The binder covered an exposed strand at the C-terminal end of its target, along with a neighbouring helix end and loop. That target was the hydrogenase maturation nickel metallochaperone HypA from the Parcubacteria group, possibly a single domain of it, and the binder was a 126-residue nanobody. Nothing was measured at the bench: every structure and outcome here was computed by structure prediction.

Target sequence: MHDLHAADLILKLVLSKANENKLLAVKKIVLELGSVIEHGAAINPDNLAFNIKLLARSTPARNAEIVIKPAAGNSWKLAEIEGD

Starting nanobody: QVQLVESGGGLVQAGGSLRLSCAASGRTSRVKIVGWFRQAPGKEREIVGAIHRRTGSTYYADSVRGRVTISRDYAQNTVYLQMNSLKPEDTAVYYCAALRARVSFDGEIDFKTAYWGQGTQVTVSS

Residues are numbered sequentially along each chain rather than by an antibody scheme, and all mutations were in the binder. At the start, CDR3 lay along the target strand, with Ala101, Val103 and Phe105 making backbone hydrogen bonds to target Gly83, Ile81 and Ala79. The binder's Arg100 and Lys112 formed salt bridges with target Glu82. CDR1 met the target's terminal Asp84, and CDR2 rested on target Leu24. Each step was built on the current lead and compared with it.

The first step, I33N+R100D, ranked far worse, and no reliable pose emerged. Ile33 in CDR1 had rested against target Asp84, while Arg100 in CDR3 had touched target Lys27 and Gly83 and paired with Glu82. An aspartate would put negative charge beside an acidic patch, a plausible source of trouble, although the effect of Asn33 could not be separated from it.

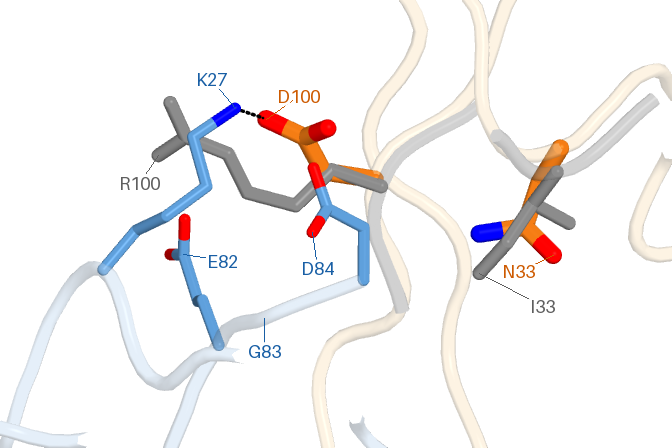
R100D and I33N near target Lys27, Glu82, Gly83 and Asp84, with old side chains gray, new ones orange and target residues blue. Dashes in these pictures mark polar contacts in a single prediction; the text goes by what most predictions agree on, which may be fewer bonds.

H52D+V103A+S104A also brought a large predicted loss and left the binding mode uncertain. His52 in CDR2 had contacted target Leu24 and Asp84, Val103 had nestled against target Asn21 and Ile81, and Ser104 had only grazed the strand. Another carboxylate near Asp84 and a smaller side chain at 103 could each have contributed.

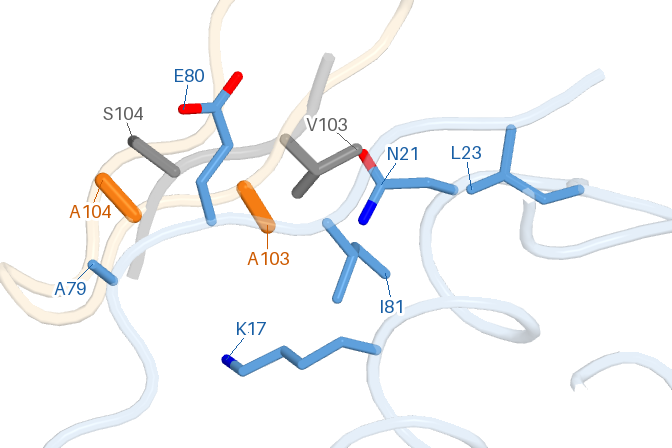
V103A and S104A with target Lys17, Asn21, Leu23, Ala79, Glu80 and Ile81.

With F105D+T113V, the modelled interaction got stronger, and this became the current lead. Asp105 kept the phenylalanine's contacts with target Lys77 and Ala79, including the backbone hydrogen bond, and added a salt bridge to the lysine. The binder's His52 also gained a hydrogen bond to the backbone of target Asp84. Position 113 had no lasting target contact before or after. The aromatic ring was evidently dispensable, though which change helped remained open.

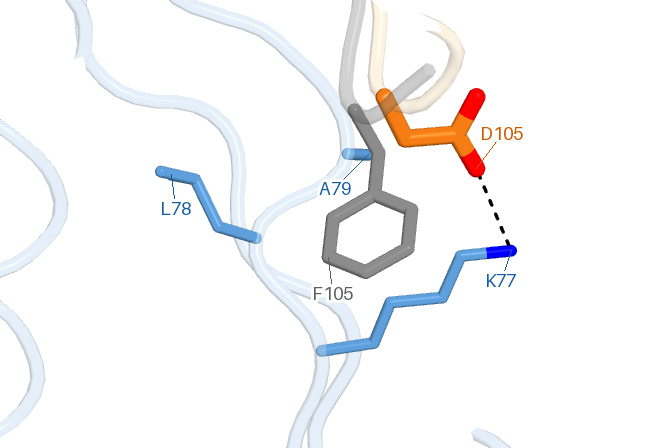
F105D beside target Lys77, Leu78 and Ala79.

R54Y+A101N was expected to reduce affinity sharply, and the complex could not be modelled with confidence. Arg54 in CDR2 had leaned on target Leu24, and Ala101 had paired through its backbone with target Gly83. A larger polar side chain may have been hard to fit where the backbones met, but Tyr54 could equally have been responsible.

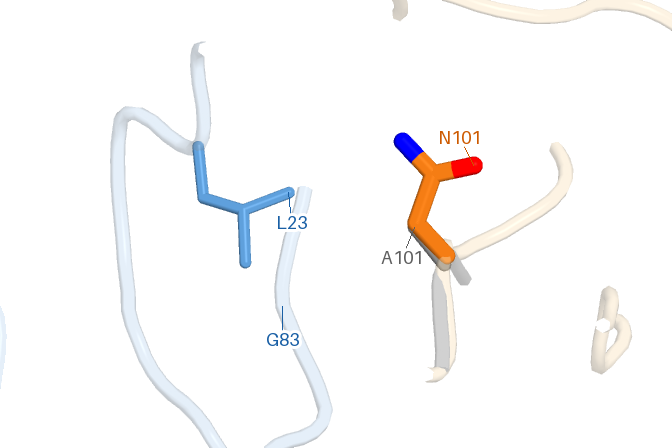
A101N next to target Leu23 and Gly83.

Next, R100E+D105L+I109V ranked far below the current lead. Glu100 found a salt bridge with target Lys27, but it lost the arginine's bridge to Glu82 and sat close to both that carboxylate and Asp84. One attraction probably could not offset the surrounding repulsion. Leu105 kept the backbone bond to target Ala79 while losing the charge pair with Lys77, and the shorter Val109 scarcely reached target Asn21.

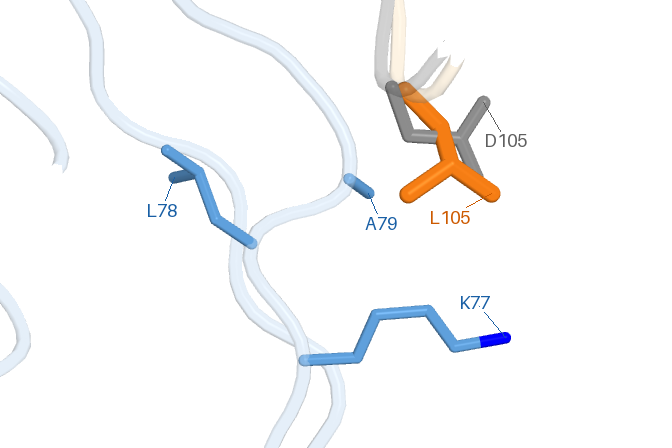
D105L with target Lys77, Leu78 and Ala79.

V103I+D105A+A114L gave a predicted gain and took over as the current lead. Ile103 held the same contacts with target Asn21 and Ile81, perhaps filling the space better with its extra carbon. Ala105 gave up target Lys77 but still touched Ala79 and bonded to its backbone, while Leu114 made no steady contact. The binder's Lys32 lost its salt bridge to target Asp84, and Lys112 was no longer near the like-charged target Lys28. The bridges at 32 and 105 therefore appeared optional.

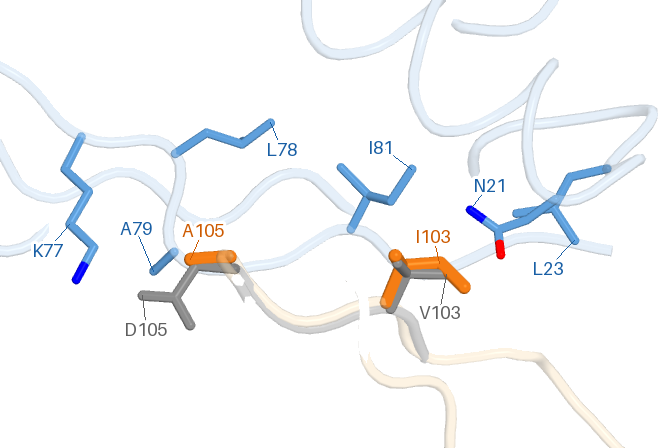
V103I and D105A among target Asn21, Leu23, Lys77, Leu78, Ala79 and Ile81.

The modelled interaction got weaker with T55Y+I103L. Tyr55 in CDR2 added target Lys22 to the threonine's contact with Leu24, and Leu103 kept the same partners as isoleucine. Meanwhile, the binder's Arg100 switched its salt bridge from target Glu82 to Asp84, which Lys32 also engaged again. Leucine branches farther from the backbone and favours strands less than isoleucine, so it may have suited this position less well, although the tyrosine could also have shifted the fit.

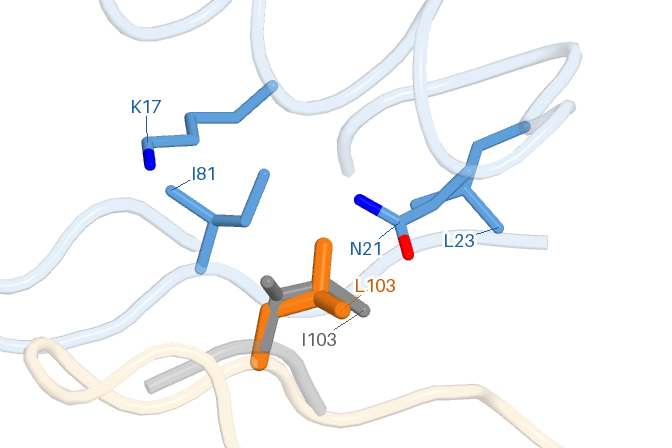
I103L with target Lys17, Asn21, Leu23 and Ile81.

V34M+R54I+I103V ranked about level with the current lead, which was retained. Met34 in CDR1 stayed clear of the target, as valine had. Ile54 took over the contact with target Leu24, suggesting that this contact needed no positive charge. Val103 preserved the interactions with target Asn21 and Ile81, and Lys32 regained its bridge to target Asp84. Unless opposing effects cancelled, either beta-branched hydrophobic residue served at 103.

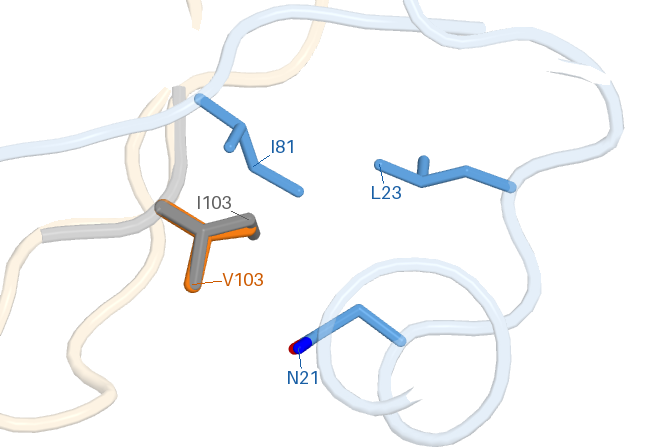
I103V against target Asn21, Leu23 and Ile81.

A large predicted loss followed I33G+R54E+A105G. Gly33 no longer reached target Asp84, and Glu54 only brushed target Leu24. Gly105 kept the backbone bond to target Ala79 and added one to Lys17, but lost alanine's packing. Elsewhere, His52 lost its hydrogen bond to target Asp84, and Arg102 came away from target Glu80. Thinner packing and the flexibility of two new glycines probably loosened the interface.

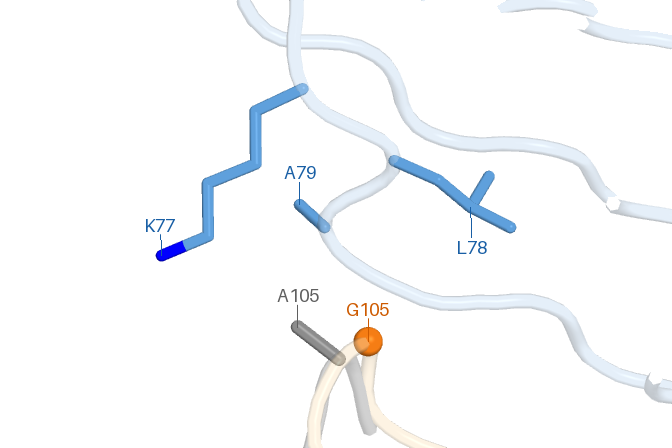
A105G beside target Lys77, Leu78 and Ala79.

H52N+R102W+K112L came out far worse in the ranking. Asn52 lost the histidine's contact with target Leu24 and its hydrogen bond to Asp84. In CDR3, Trp102 still lay across target Glu80 and Glu82 and hydrogen bonded to the former, while Leu112 touched Glu82 without lysine's salt bridge. Removing two positive charges over this acidic surface was a likely cost, as was the looser hold of CDR2.

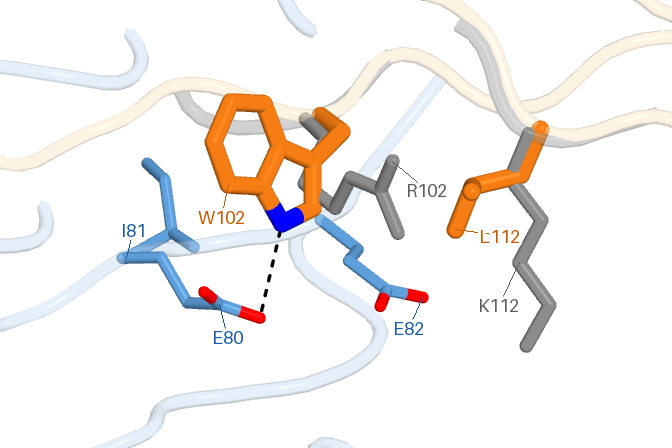
R102W and K112L facing target Glu80, Ile81 and Glu82.

A101V+R102M+I109L was expected to reduce affinity. Val101 kept its backbone bond to target Gly83 and reached Leu23, Met102 covered the same glutamates as arginine, and Leu109 settled more closely against target Asn21. The added packing may have been outweighed by the missing charge at 102, or by the loss of the His52 hydrogen bond to target Asp84.

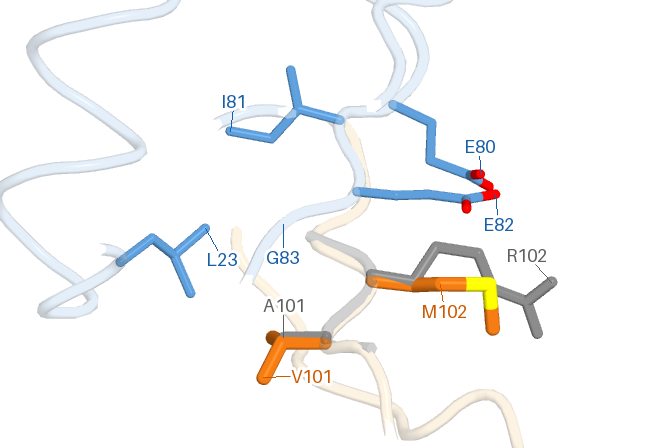
A101V and R102M with target Leu23, Glu80, Ile81, Glu82 and Gly83.

After K32R+T55I+I103F, the modelled interaction was much weaker. All three side chains gained partners: Arg32 formed a salt bridge with target Asp84, Ile55 reached target Lys22, and Phe103 extended to target Leu23. However, Arg32 also approached the positive target Lys27, and His52 again lost its hydrogen bond. The bulkier residues may have nudged the binder out of place, though the contacts alone did not explain so large a drop.

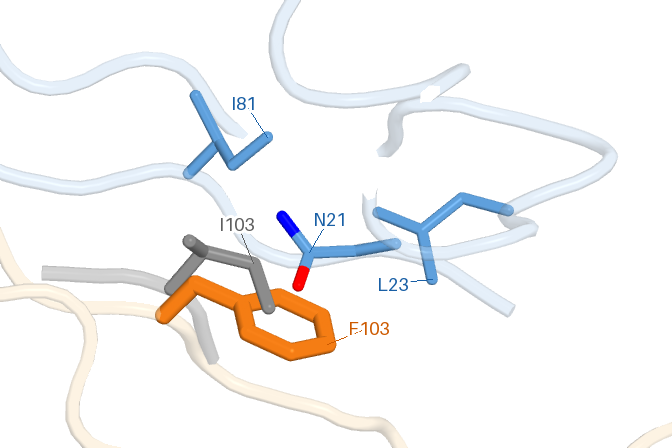
I103F near target Asn21, Leu23 and Ile81.

T55G+R100T+A105G ranked far worse than the current lead. Gly55 let go of target Leu24, and Thr100 still touched target Glu82 and Gly83 but lost both the salt bridge and the reach to Lys27. Gly105 again traded packing on target Ala79 for a backbone bond to Lys17, and the His52 hydrogen bond disappeared. Because threonine is neutral, this hinted that position 100 needed more than the mere absence of negative charge.

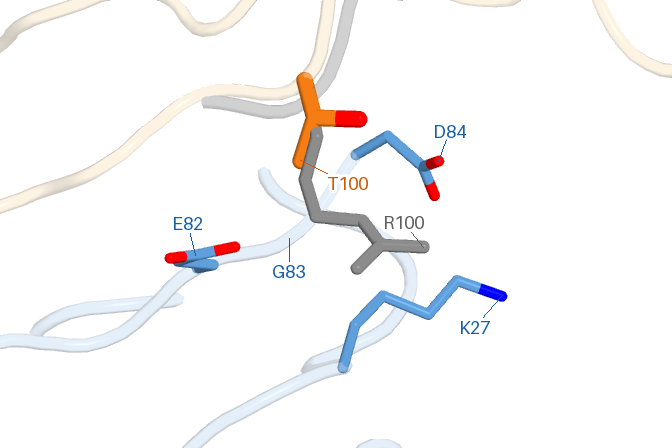
R100T with target Lys27, Glu82, Gly83 and Asp84.

L99A+S104G+K112T was expected to enhance affinity, and it became the current lead. Ala99 lightly touched target Asp84, Gly104 skimmed target Lys17, Ala79 and Glu80, and Thr112 replaced the salt bridge to target Glu82 with a hydrogen bond. Two unchanged binder residues did more: Arg100 now bridged target Asp84 as well as Glu82, and Arg102 formed a salt bridge with Glu80. Smaller neighbours may have let these arginines settle onto the acidic strand.

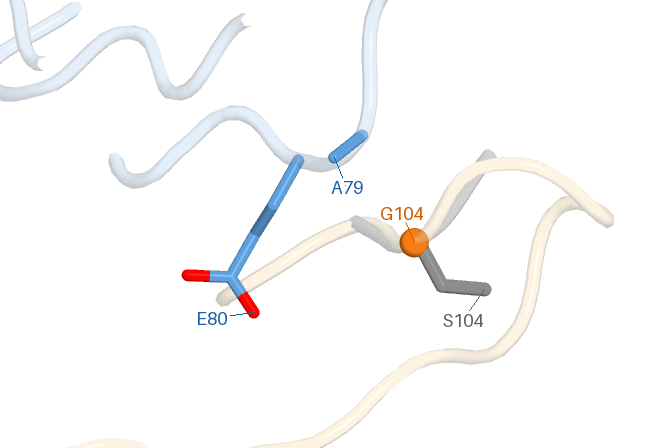
S104G alongside target Ala79 and Glu80.

T55V+A101T+I109N produced a large predicted loss. Thr101 kept the backbone bond to target Gly83 and contacted Leu23, and Asn109 hydrogen bonded to target Asn21. Yet CDR2 largely disengaged: Val55 hardly met target Leu24, His52 and Arg54 left it, and the histidine's bond to target Asp84 broke. As with valine earlier, a branched residue at 101 may have pushed on the target loop and displaced CDR2.

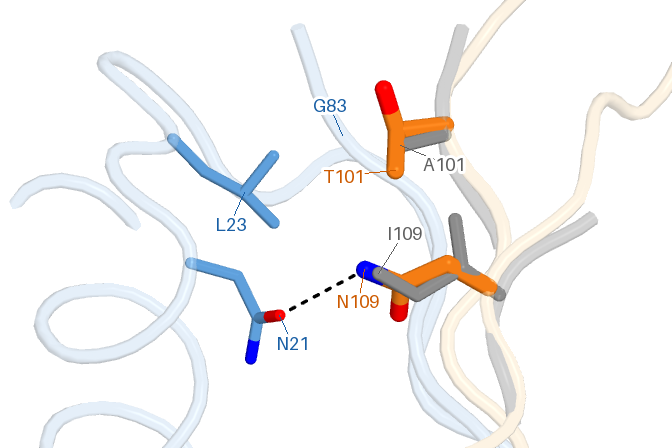
A101T and I109N with target Asn21, Leu23 and Gly83.

K32N+I33V+R100S ranked far worse, with no dependable placement of the binder. Lys32 and Ile33 had both rested on target Asp84, and Arg100 had spanned that residue and Glu82. Serine offered neither the length nor the charge to do so, in keeping with the other replacements at 100, although CDR1 changed too.

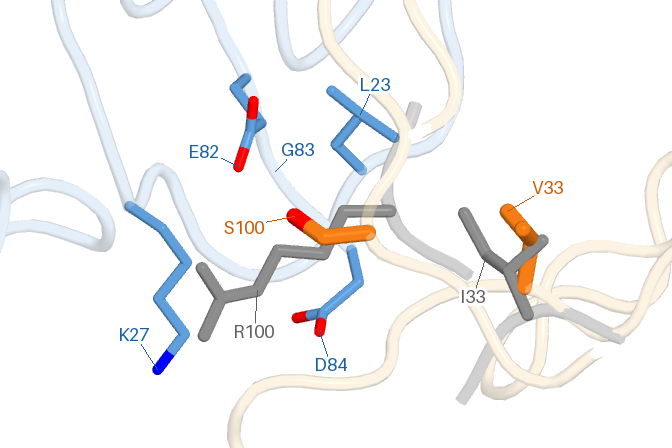
R100S and I33V, laid onto the earlier design's pose, near target Leu23, Lys27, Glu82, Gly83 and Asp84.

For S57T+R102P, the predicted loss was large and the pose unresolved. Ser57 in CDR2 had touched target Lys22, and Arg102 had lain over target Glu80 and Glu82. Proline removed the salt bridge to Glu80 and, with its constrained backbone, probably distorted the paired stretch of CDR3. It seemed a likelier cause than the modest change to threonine.

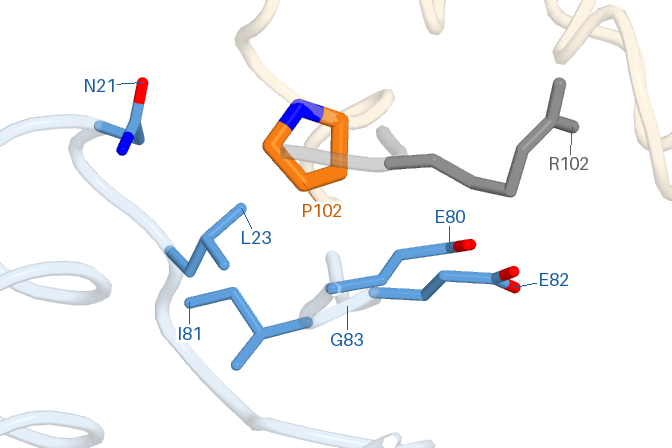
R102P with target Asn21, Leu23, Glu80, Ile81, Glu82 and Gly83.

I33V+R102Y+T112N was expected to reduce affinity greatly and yielded no trustworthy pose. The mutations shortened the side chain resting on target Asp84, removed the charge paired with Glu80, and replaced the hydroxyl bonded to Glu82. Their separate effects were unknown, but the result again suggested that a neutral residue at 102 was a poor match for the glutamates.

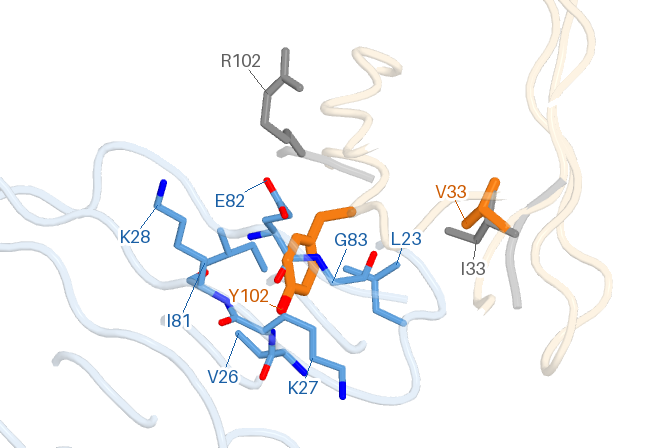
R102Y and I33V, laid onto the earlier design's pose, with target Leu23, Val26, Lys27, Lys28, Ile81, Glu82 and Gly83.

The best design overall was the lead established by L99A+S104G+K112T. Relative to the start, it carried L99A+V103I+S104G+F105A+K112T+T113V+A114L, ranked far better and had a confidently predicted interface.

Final nanobody: QVQLVESGGGLVQAGGSLRLSCAASGRTSRVKIVGWFRQAPGKEREIVGAIHRRTGSTYYADSVRGRVTISRDYAQNTVYLQMNSLKPEDTAVYYCAAARARIGADGEIDFTVLYWGQGTQVTVSS

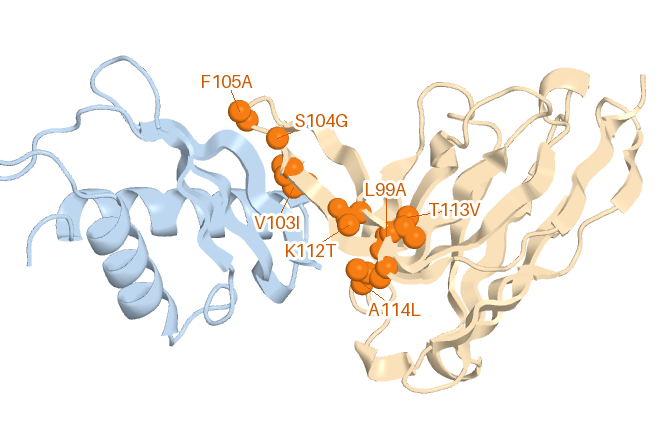
The whole final complex, with the target pale blue, the binder pale orange and side chains that differ from the start as orange spheres.

Since mutations always came in groups, the preferences at single positions remain inferences. The predictions favoured a CDR3 whose backbone paired with target Gly83, Ile81 and Ala79 through binder positions 101, 103 and 105. Along that stretch they favoured alanine at 101, isoleucine or valine at 103, and alanine or aspartate at 105. Arginines at 100 and 102 matched the target's Glu80, Glu82 and Asp84, and every variant replacing either ranked worse. Small residues at 99 and 104, with threonine at 112, accompanied the fullest pairing of those arginines.

Outside CDR3, the predictions favoured Ile33 against target Asp84, His52 bonded to that residue's backbone, and binder positions 52, 54 and 55 resting on target Leu24. They argued against negative charge near the acidic strand end, larger side chains at 101, an aromatic ring at 103, proline at 102, and glycine at 33, 55 or 105. Extra contacts did not bring a predicted gain when they came at the expense of the arginine salt bridges or the hold of CDR2.